# Substitutions in a nanobody directed at Tautonia MprA

A phenylalanine projects from a helix of the response regulator MprA from Tautonia, beside a loop bearing two aspartates, and marks the site this nanobody is modelled to cover. All structures and changes in binding described here are computed, and none has been checked by experiment.

Target sequence: MAPRLLIVEDDFTLSEVWRTVFSARGWEVSVASSVAEGLARLDPAPDYLILDLQLPDGAGEAVLRRVRDSGLKTRVAVTTGSDDASRLAALEPEALFRKPVDVVDVWRLGSLSEAG

Starting nanobody: QVQLVESGGGLVQAGGSLRLSCAASGRTSSTNQRGWFRQAPGKERDIVAAIISRSGFLYYADSVKGRFTISRDNAKNTVYLQMNSLKPEDTAVYYCNANYRHKKGGRKKHSWGQGTQVTVSS

Predicted structure:
């Protein structure tokens, strides 16, 4: 069964880069461009979530909060343009990346779950 | 709104080179991220190369690494795709894409150009 990635990102080019990198490596990829769309795509639960905090309809941490509150096993990598990540600590994302993000670093985080 | 015009496509023999240009006009001060996509007959449109950030992050699809180079001339609001060592499988309509934010804090939007045909004969 192919691992499932959800991308929540409103930058079309960046989301297509993520899709291409992961799809070429056997992932089944879904893309959401808003908080509302991201929340709707948590069922079925993705294995990995690449989540941008700056979305048009609110703060992206709402998606991370839903993942944690629902008890989903989804590993979450958060990407942000903002300087302050301390408000996210209680939600325990697997990684926090400041933009601009090196695609390889985000890929490596997702791929480690396959080894373990 | 941002308008994009691609140029530079054509017919070339395998092993040859082409340089595509994508000129942006309109409210170009908000366009930070640019990309080249391509669509072969019967295939979906795929990303080829992109300039993601001011820090110079560049993405290349595995199929074009080492052969294609994306670059930008900010003074001309133009993005280029230098295509070397062309192969028949590079035959496609090439589209440029620009992402922009209409207003601060708003949804990012994107524009496509009309496309330019690249045909590589064997």

Numbering is sequential along each chain and follows no antibody scheme. Initially, binder Phe37, Asn97, His110 and Trp112 surround that phenylalanine, target Phe12. CDR3 meets target Asp10, Asp11 and Thr13, while CDR2 lies against target Leu14, Val17, Val21 and Pro100. Each candidate is built from, and compared with, the best design so far, called the incumbent.

## Candidate 1: S53V, R101L, K108D

With S53V, R101L and K108D, binding is predicted to be strongly disfavoured. In the incumbent, binder Ser53 touches target Pro100, while binder Arg101 and Lys108 form salt bridges with target Asp10 and Asp11, respectively. The candidate cannot be placed reliably. Removing both cations and adding a carboxylate beside an acidic loop is a plausible cause, although no substitution is isolated.

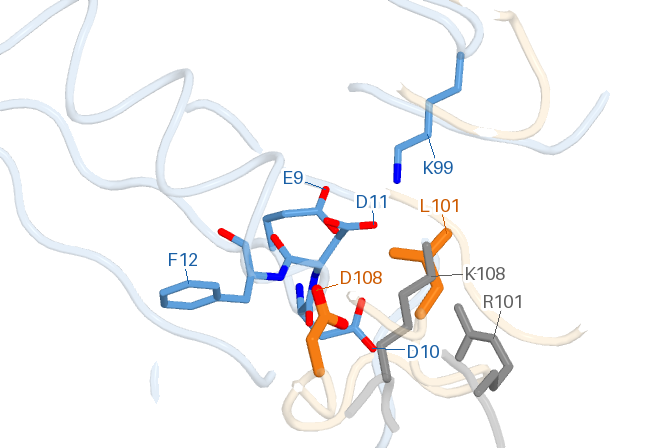
K108D and R101L laid onto the earlier design's pose near target Asp10 and Asp11, with old side chains gray, new ones orange and target residues blue. These views use one predicted model apiece and draw its polar contacts as dashes; the text follows the consensus of the predictions, so the two can differ.

## Candidate 2: Q33T

Introduced into the incumbent, Q33T greatly tightens predicted binding. In CDR1, Gln33 only grazes target Asp11, whereas threonine hydrogen-bonds to it and packs against both it and target Thr13. The short, branched side chain probably presents its hydroxyl at little cost in flexibility. This candidate becomes the incumbent.

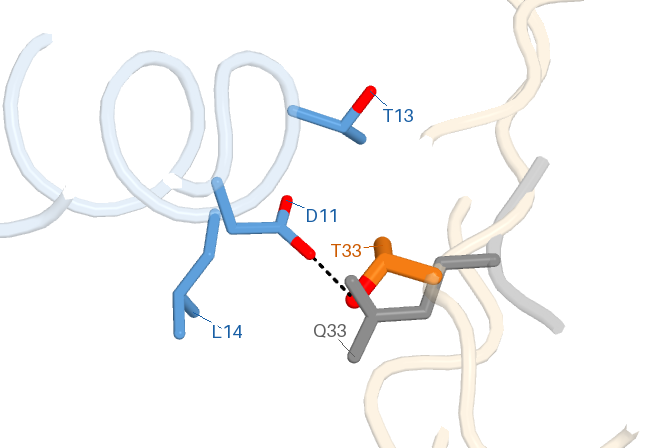
Q33T with target Asp11, Thr13 and Leu14.

## Candidate 3: F57D, Y59E, K108E

Relative to the incumbent, F57D with Y59E and K108E is computed to be far worse. The CDR2 aromatics normally cover largely nonpolar surface, Phe57 on target Pro100, Asp102 and Val103, and Tyr59 on target Val17 and Val21. No dependable complex emerges for the candidate. Carboxylates presumably suit neither that surface nor the acidic loop facing binder position 108.

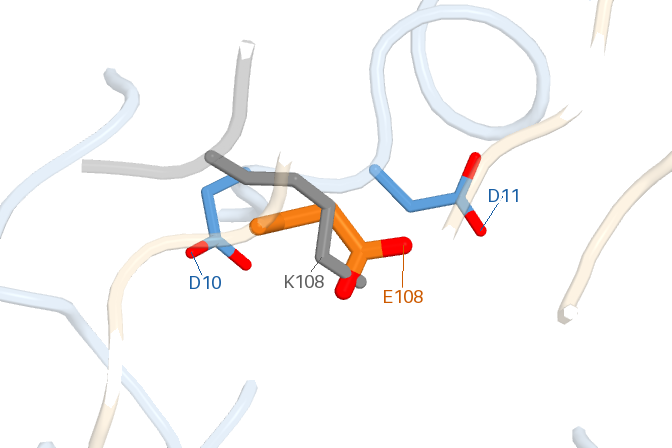
K108E with target Asp10 and Asp11.

## Candidate 4: F57N, G106S, K108P

Together, F57N, G106S and K108P are expected to impair binding. Binder Asn57 trades aromatic packing for a hydrogen bond to the backbone of target Val101, and binder Ser106 makes no lasting contact. Proline, lacking both a charge and an amide hydrogen, loses the salt bridge to target Asp11 and the backbone hydrogen bond to Asp10. Binder Arg107 also disengages, so the cost may be shared.

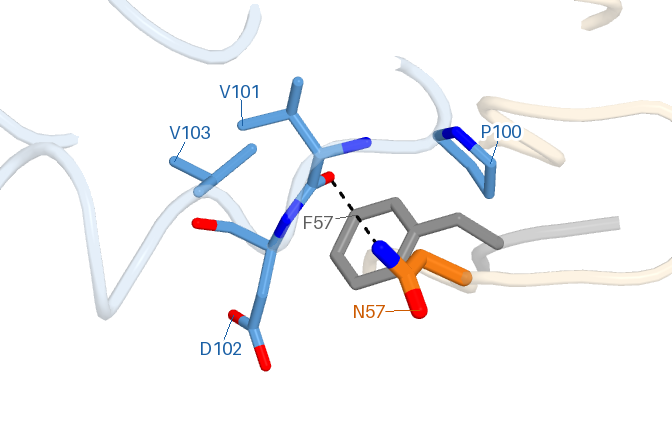
F57N with target Pro100 through Val103.

## Candidate 5: S55V

Under S55V, the modelled interaction is essentially unaffected. Ser55 in CDR2 rests against target Pro100, which valine only brushes. The added nonpolar bulk appears to find nothing new to cover, and the incumbent stands.

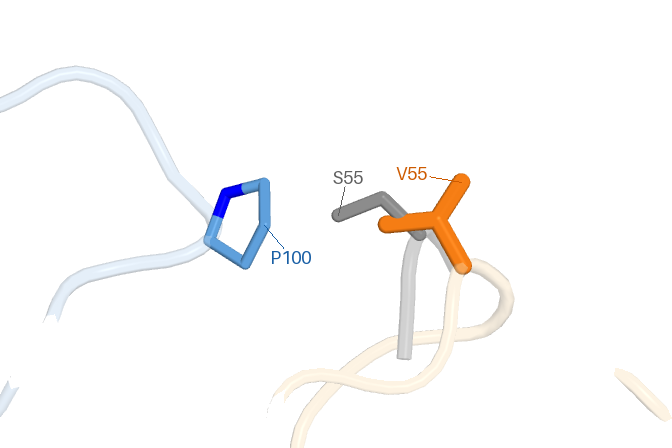
S55V with target Pro100.

## Candidate 6: G106N

Placing G106N in the incumbent preserves predicted binding. Gly106 in CDR3 has only marginal contact with target Asp10 and Pro56, and asparagine keeps no persistent contact. The position seems peripheral, and glycine stays.

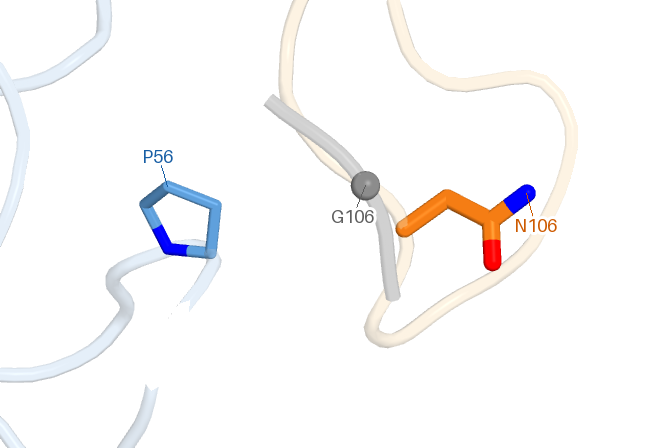
G106N with target Pro56.

## Candidate 7: F57I

The F57I candidate is computed to be about equivalent to the incumbent and is not adopted. Isoleucine still touches target Pro100 and exchanges target Asp102 and Val103 for Val101. An aliphatic side chain can apparently stand in for the ring.

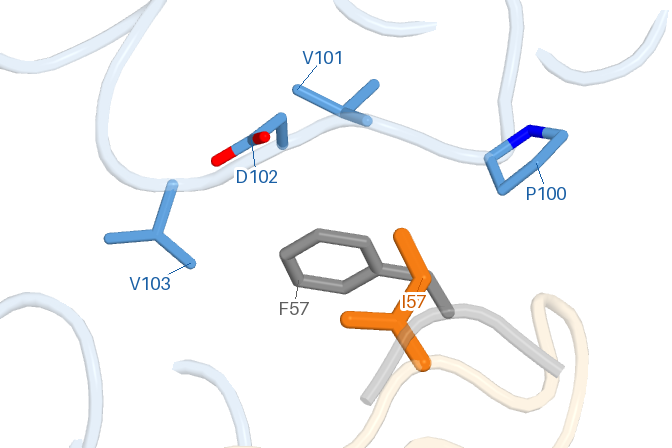
F57I with target Pro100 through Val103.

## Candidate 8: S53R

S53R is predicted to make little difference to binding. Where serine scarcely reaches target Pro100, arginine forms salt bridges with target Glu9, Asp11 and Asp52. It also lies against the like-charged target Lys99, and binder Arg107 loses its hydrogen bond to target Ser33. Repulsion and desolvation may offset the new pairings, and arginine is not kept.

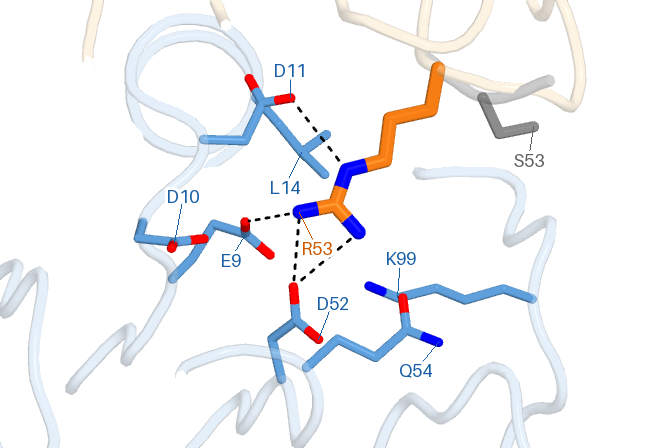
S53R with target Glu9, Asp11, Asp52 and Lys99.

## Candidate 9: F57M

With F57M, predicted binding is about unchanged, so the incumbent remains. Methionine lies along target Val101, Asp102 and Val103. As with isoleucine, nonpolar coverage of this stretch seems to matter more than aromaticity.

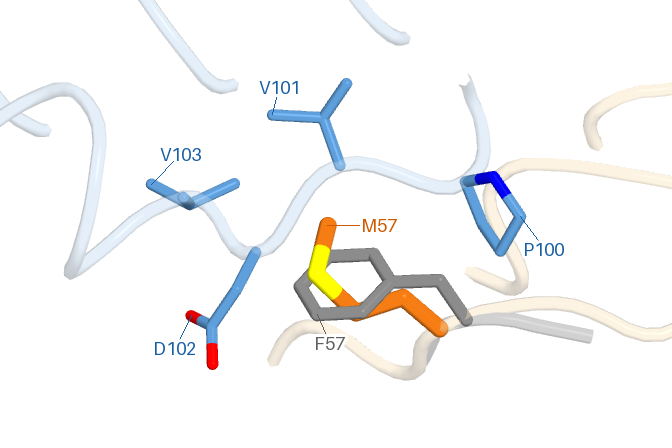
F57M with target Pro100 through Val103.

## Candidate 10: F57I, N99R, G106R

Introduced together, F57I, N99R and G106R greatly loosen modelled binding. Binder Asn99 hydrogen-bonds to target Thr13 and the Phe12 backbone, and arginine replaces these bonds with a salt bridge to target Asp10, which binder Lys108 releases. Binder Ile57 still packs, while Arg106 finds no stable partner. Because F57I alone is neutral, suspicion falls on the arginines, perhaps through rearrangement of CDR3.

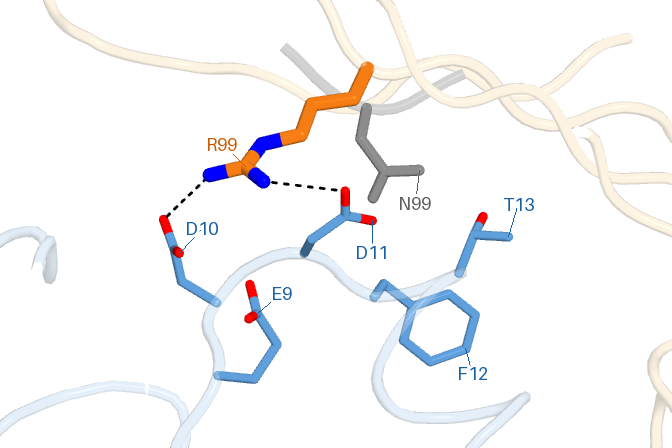
N99R with target Glu9 through Thr13.

## Candidate 11: F57W, N97G, R107H

Against the incumbent, F57W with N97G and R107H is computed to be worse. Tryptophan touches only target Val103, glycine forfeits the hydrogen bond to target Thr13, and histidine retains target Pro56 but not Ser33. Binder Asn99 gains a hydrogen bond to target Asp11, while binder Lys108 loses its backbone bond to target Asp10. The individual effects cannot be separated.

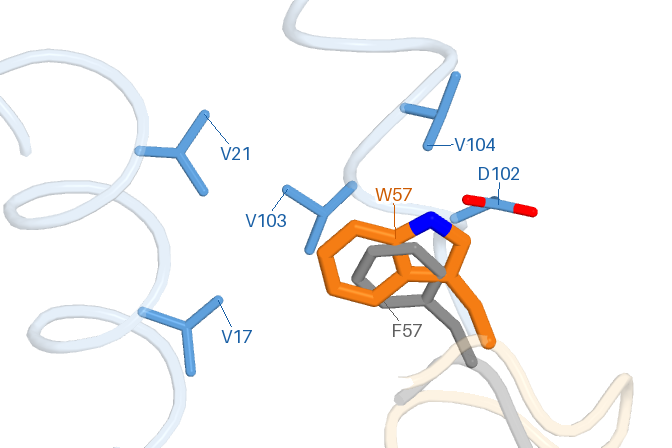
F57W near target Val17, Val21 and Val103, with the old binder laid onto the new pose.

## Candidate 12: S55I, Y59H, K108S

S55I, Y59H and K108S are expected to leave binding much as it is. Isoleucine reaches target Lys99 and Val101, pairing backbones with the latter. Histidine keeps target Val17 but loses Val21, and serine gives up the salt bridge to target Asp11 while retaining the backbone bond to Asp10. Gains and losses may cancel, and none of these substitutions is carried forward.

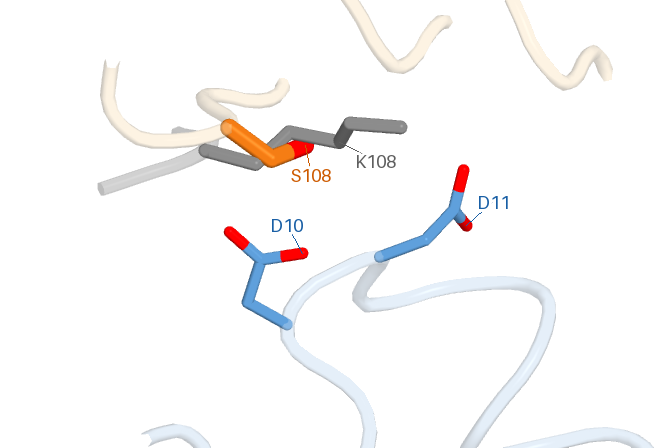
K108S with target Asp10 and Asp11.

## Candidate 13: S53E

Under S53E, the predicted interaction hardly changes, and serine is retained. Glutamate forms a salt bridge with target Lys99 but approaches target Glu9 and Asp11. This mirrors S53R, suggesting that either charge meets both attraction and repulsion here.

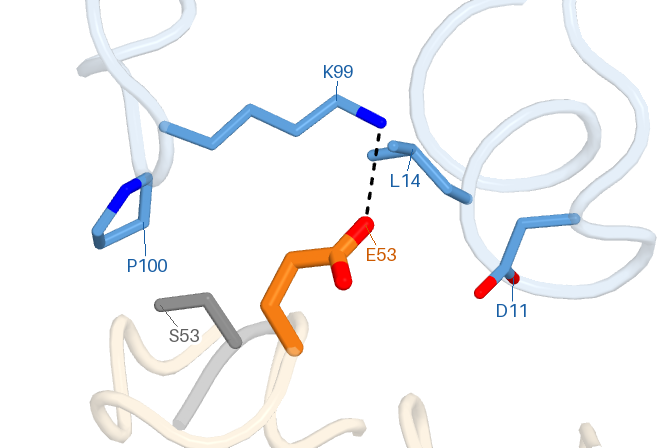
S53E with target Asp11, Leu14, Lys99 and Pro100.

## Candidate 14: H110G

Built into the incumbent, H110G sharply weakens predicted binding. The histidine ring packs against target Phe12, a contact glycine cannot replace. Binder Asn99 loses its bond to the target Phe12 backbone while gaining one to Asp11, binder Lys108 loses its backbone bond to target Asp10, and binder Arg101 nears the like-charged target Lys99. Histidine therefore probably both covers the phenylalanine and holds CDR3 in register.

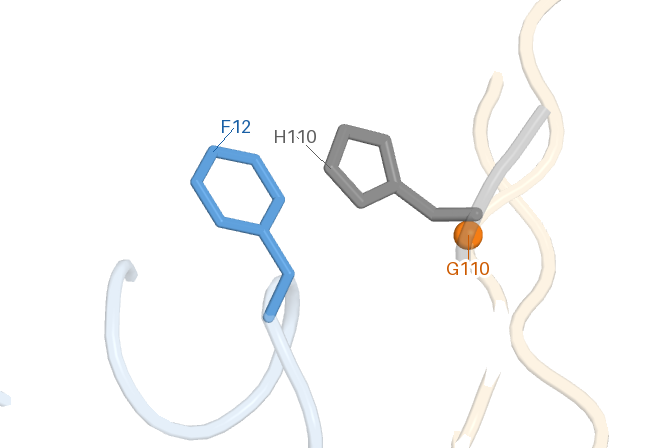
H110G with target Phe12.

## Candidate 15: R107A

R107A is computed to be on a par with the incumbent and does not replace it. Alanine still touches target Pro56 but cannot hydrogen-bond to target Ser33, which suggests that this bond contributes little.

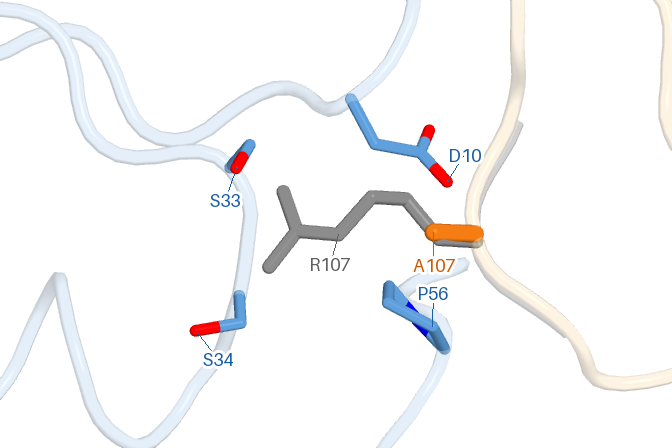
R107A with target Ser33 and Pro56.

## Candidate 16: F57Y, N97H, G105A

F57Y, N97H and G105A together are expected to impair binding severely. Tyrosine shifts onto target Val103 and Val104, histidine keeps the bond to target Thr13 and adds contact with Phe12, and alanine loses a glancing contact with target Pro56. Binder Lys108 again loses its backbone bond to target Asp10. These modest changes do not readily explain so large a decline.

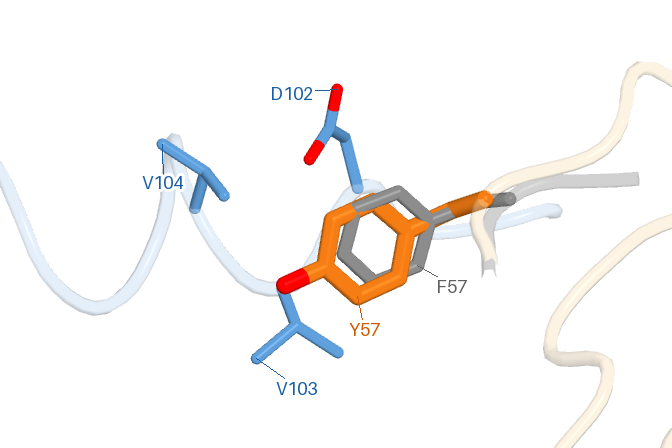
F57Y near target Asp102, Val103 and Val104, with the old binder laid onto the new pose.

## Candidate 17: S53K, S55L, K108Y

With S53K, S55L and K108Y, binding is predicted to be strongly favoured, and the candidate becomes the incumbent. Leucine settles among target Leu14, Thr79, Thr80 and Val101, forming a backbone-to-backbone hydrogen bond with the last. Nearby, binder Arg54 gains salt bridges to target Glu9 and Asp52, and binder Phe57 gains target Leu14 while leaving Asp102.

The new lysine merely skims target Lys99. Tyrosine preserves the packing on target Asp10 and Asp11 and the backbone bond to Asp10, without a salt bridge. Leucine burial and a reseated CDR2 are a plausible explanation, but no candidate isolates any of these substitutions.

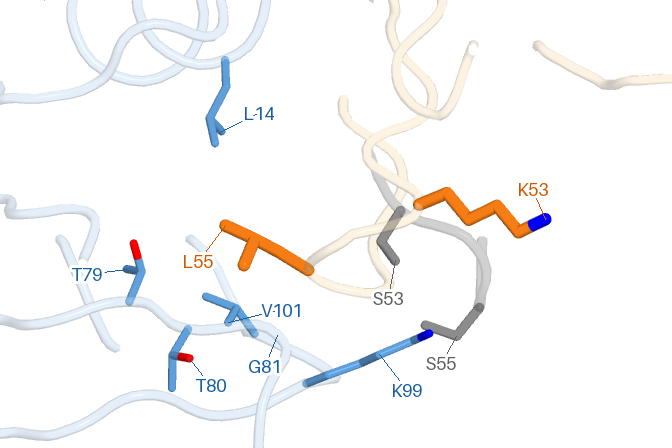
S55L and S53K near target Leu14, Thr79, Thr80, Lys99 and Val101, with the old binder laid onto the new pose.

## Candidate 18: N99F

Added to the new incumbent, N99F preserves predicted binding. Phenylalanine packs against target Asp10 and Asp11 but abandons the hydrogen bonds to target Phe12 and Thr13. Binder Tyr108 leaves target Asp10 and binder Arg101 loses a bond to target Gln54, while binder His110 gains one to the target Asp10 backbone. The new contacts may compensate for the old, and asparagine is retained.

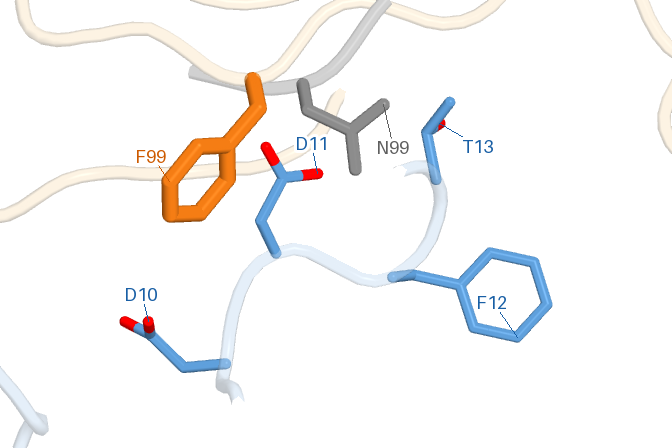
N99F with target Asp10 through Thr13.

## The design carrying Q33T, S53K, S55L and K108Y

Candidate 17 is the best design overall. It is predicted to bind far better than the starting nanobody, and its interface is modelled with confidence.

Final sequence: QVQLVESGGGLVQAGGSLRLSCAASGRTSSTNTRGWFRQAPGKERDIVAAIIKRLGFLYYADSVKGRFTISRDNAKNTVYLQMNSLKPEDTAVYYCNANYRHKKGGRYKHSWGQGTQVTVSS

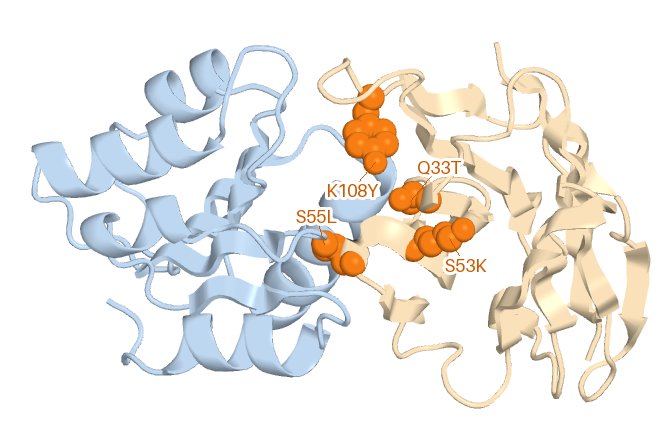
The final complex, with the target pale blue, the binder pale orange and side chains that differ from the start as orange spheres.

Around target Phe12, the predictions favour a cluster of rings at binder positions 37, 110 and 112, although only His110 is tested. They also favour threonine at binder position 33, a compact hydrogen-bonding partner for target Asp11. Binder Asn97 and Asn99 bond to target Thr13. Phenylalanine can replace the latter, whereas both candidates altering the former fare worse, each with other substitutions present.

In CDR2, the preferred arrangement buries Leu55 beside target Leu14 and Val101, pairs binder Arg54 with target Glu9 and Asp52, and keeps binder Tyr59 on target Val17 and Val21. Binder position 57 accepts phenylalanine, isoleucine or methionine alike. At the acidic loop, the best design retains the salt bridge from binder Arg101 to target Asp10, while binder position 108 packs there without needing a positive charge.

The predictions argue against stripping the ring from binder position 110 and, on the evidence of combined substitutions only, against carboxylates facing the acidic loop or the nonpolar patch. They show no gain from adding only a charge at binder position 53, where the target presents both signs.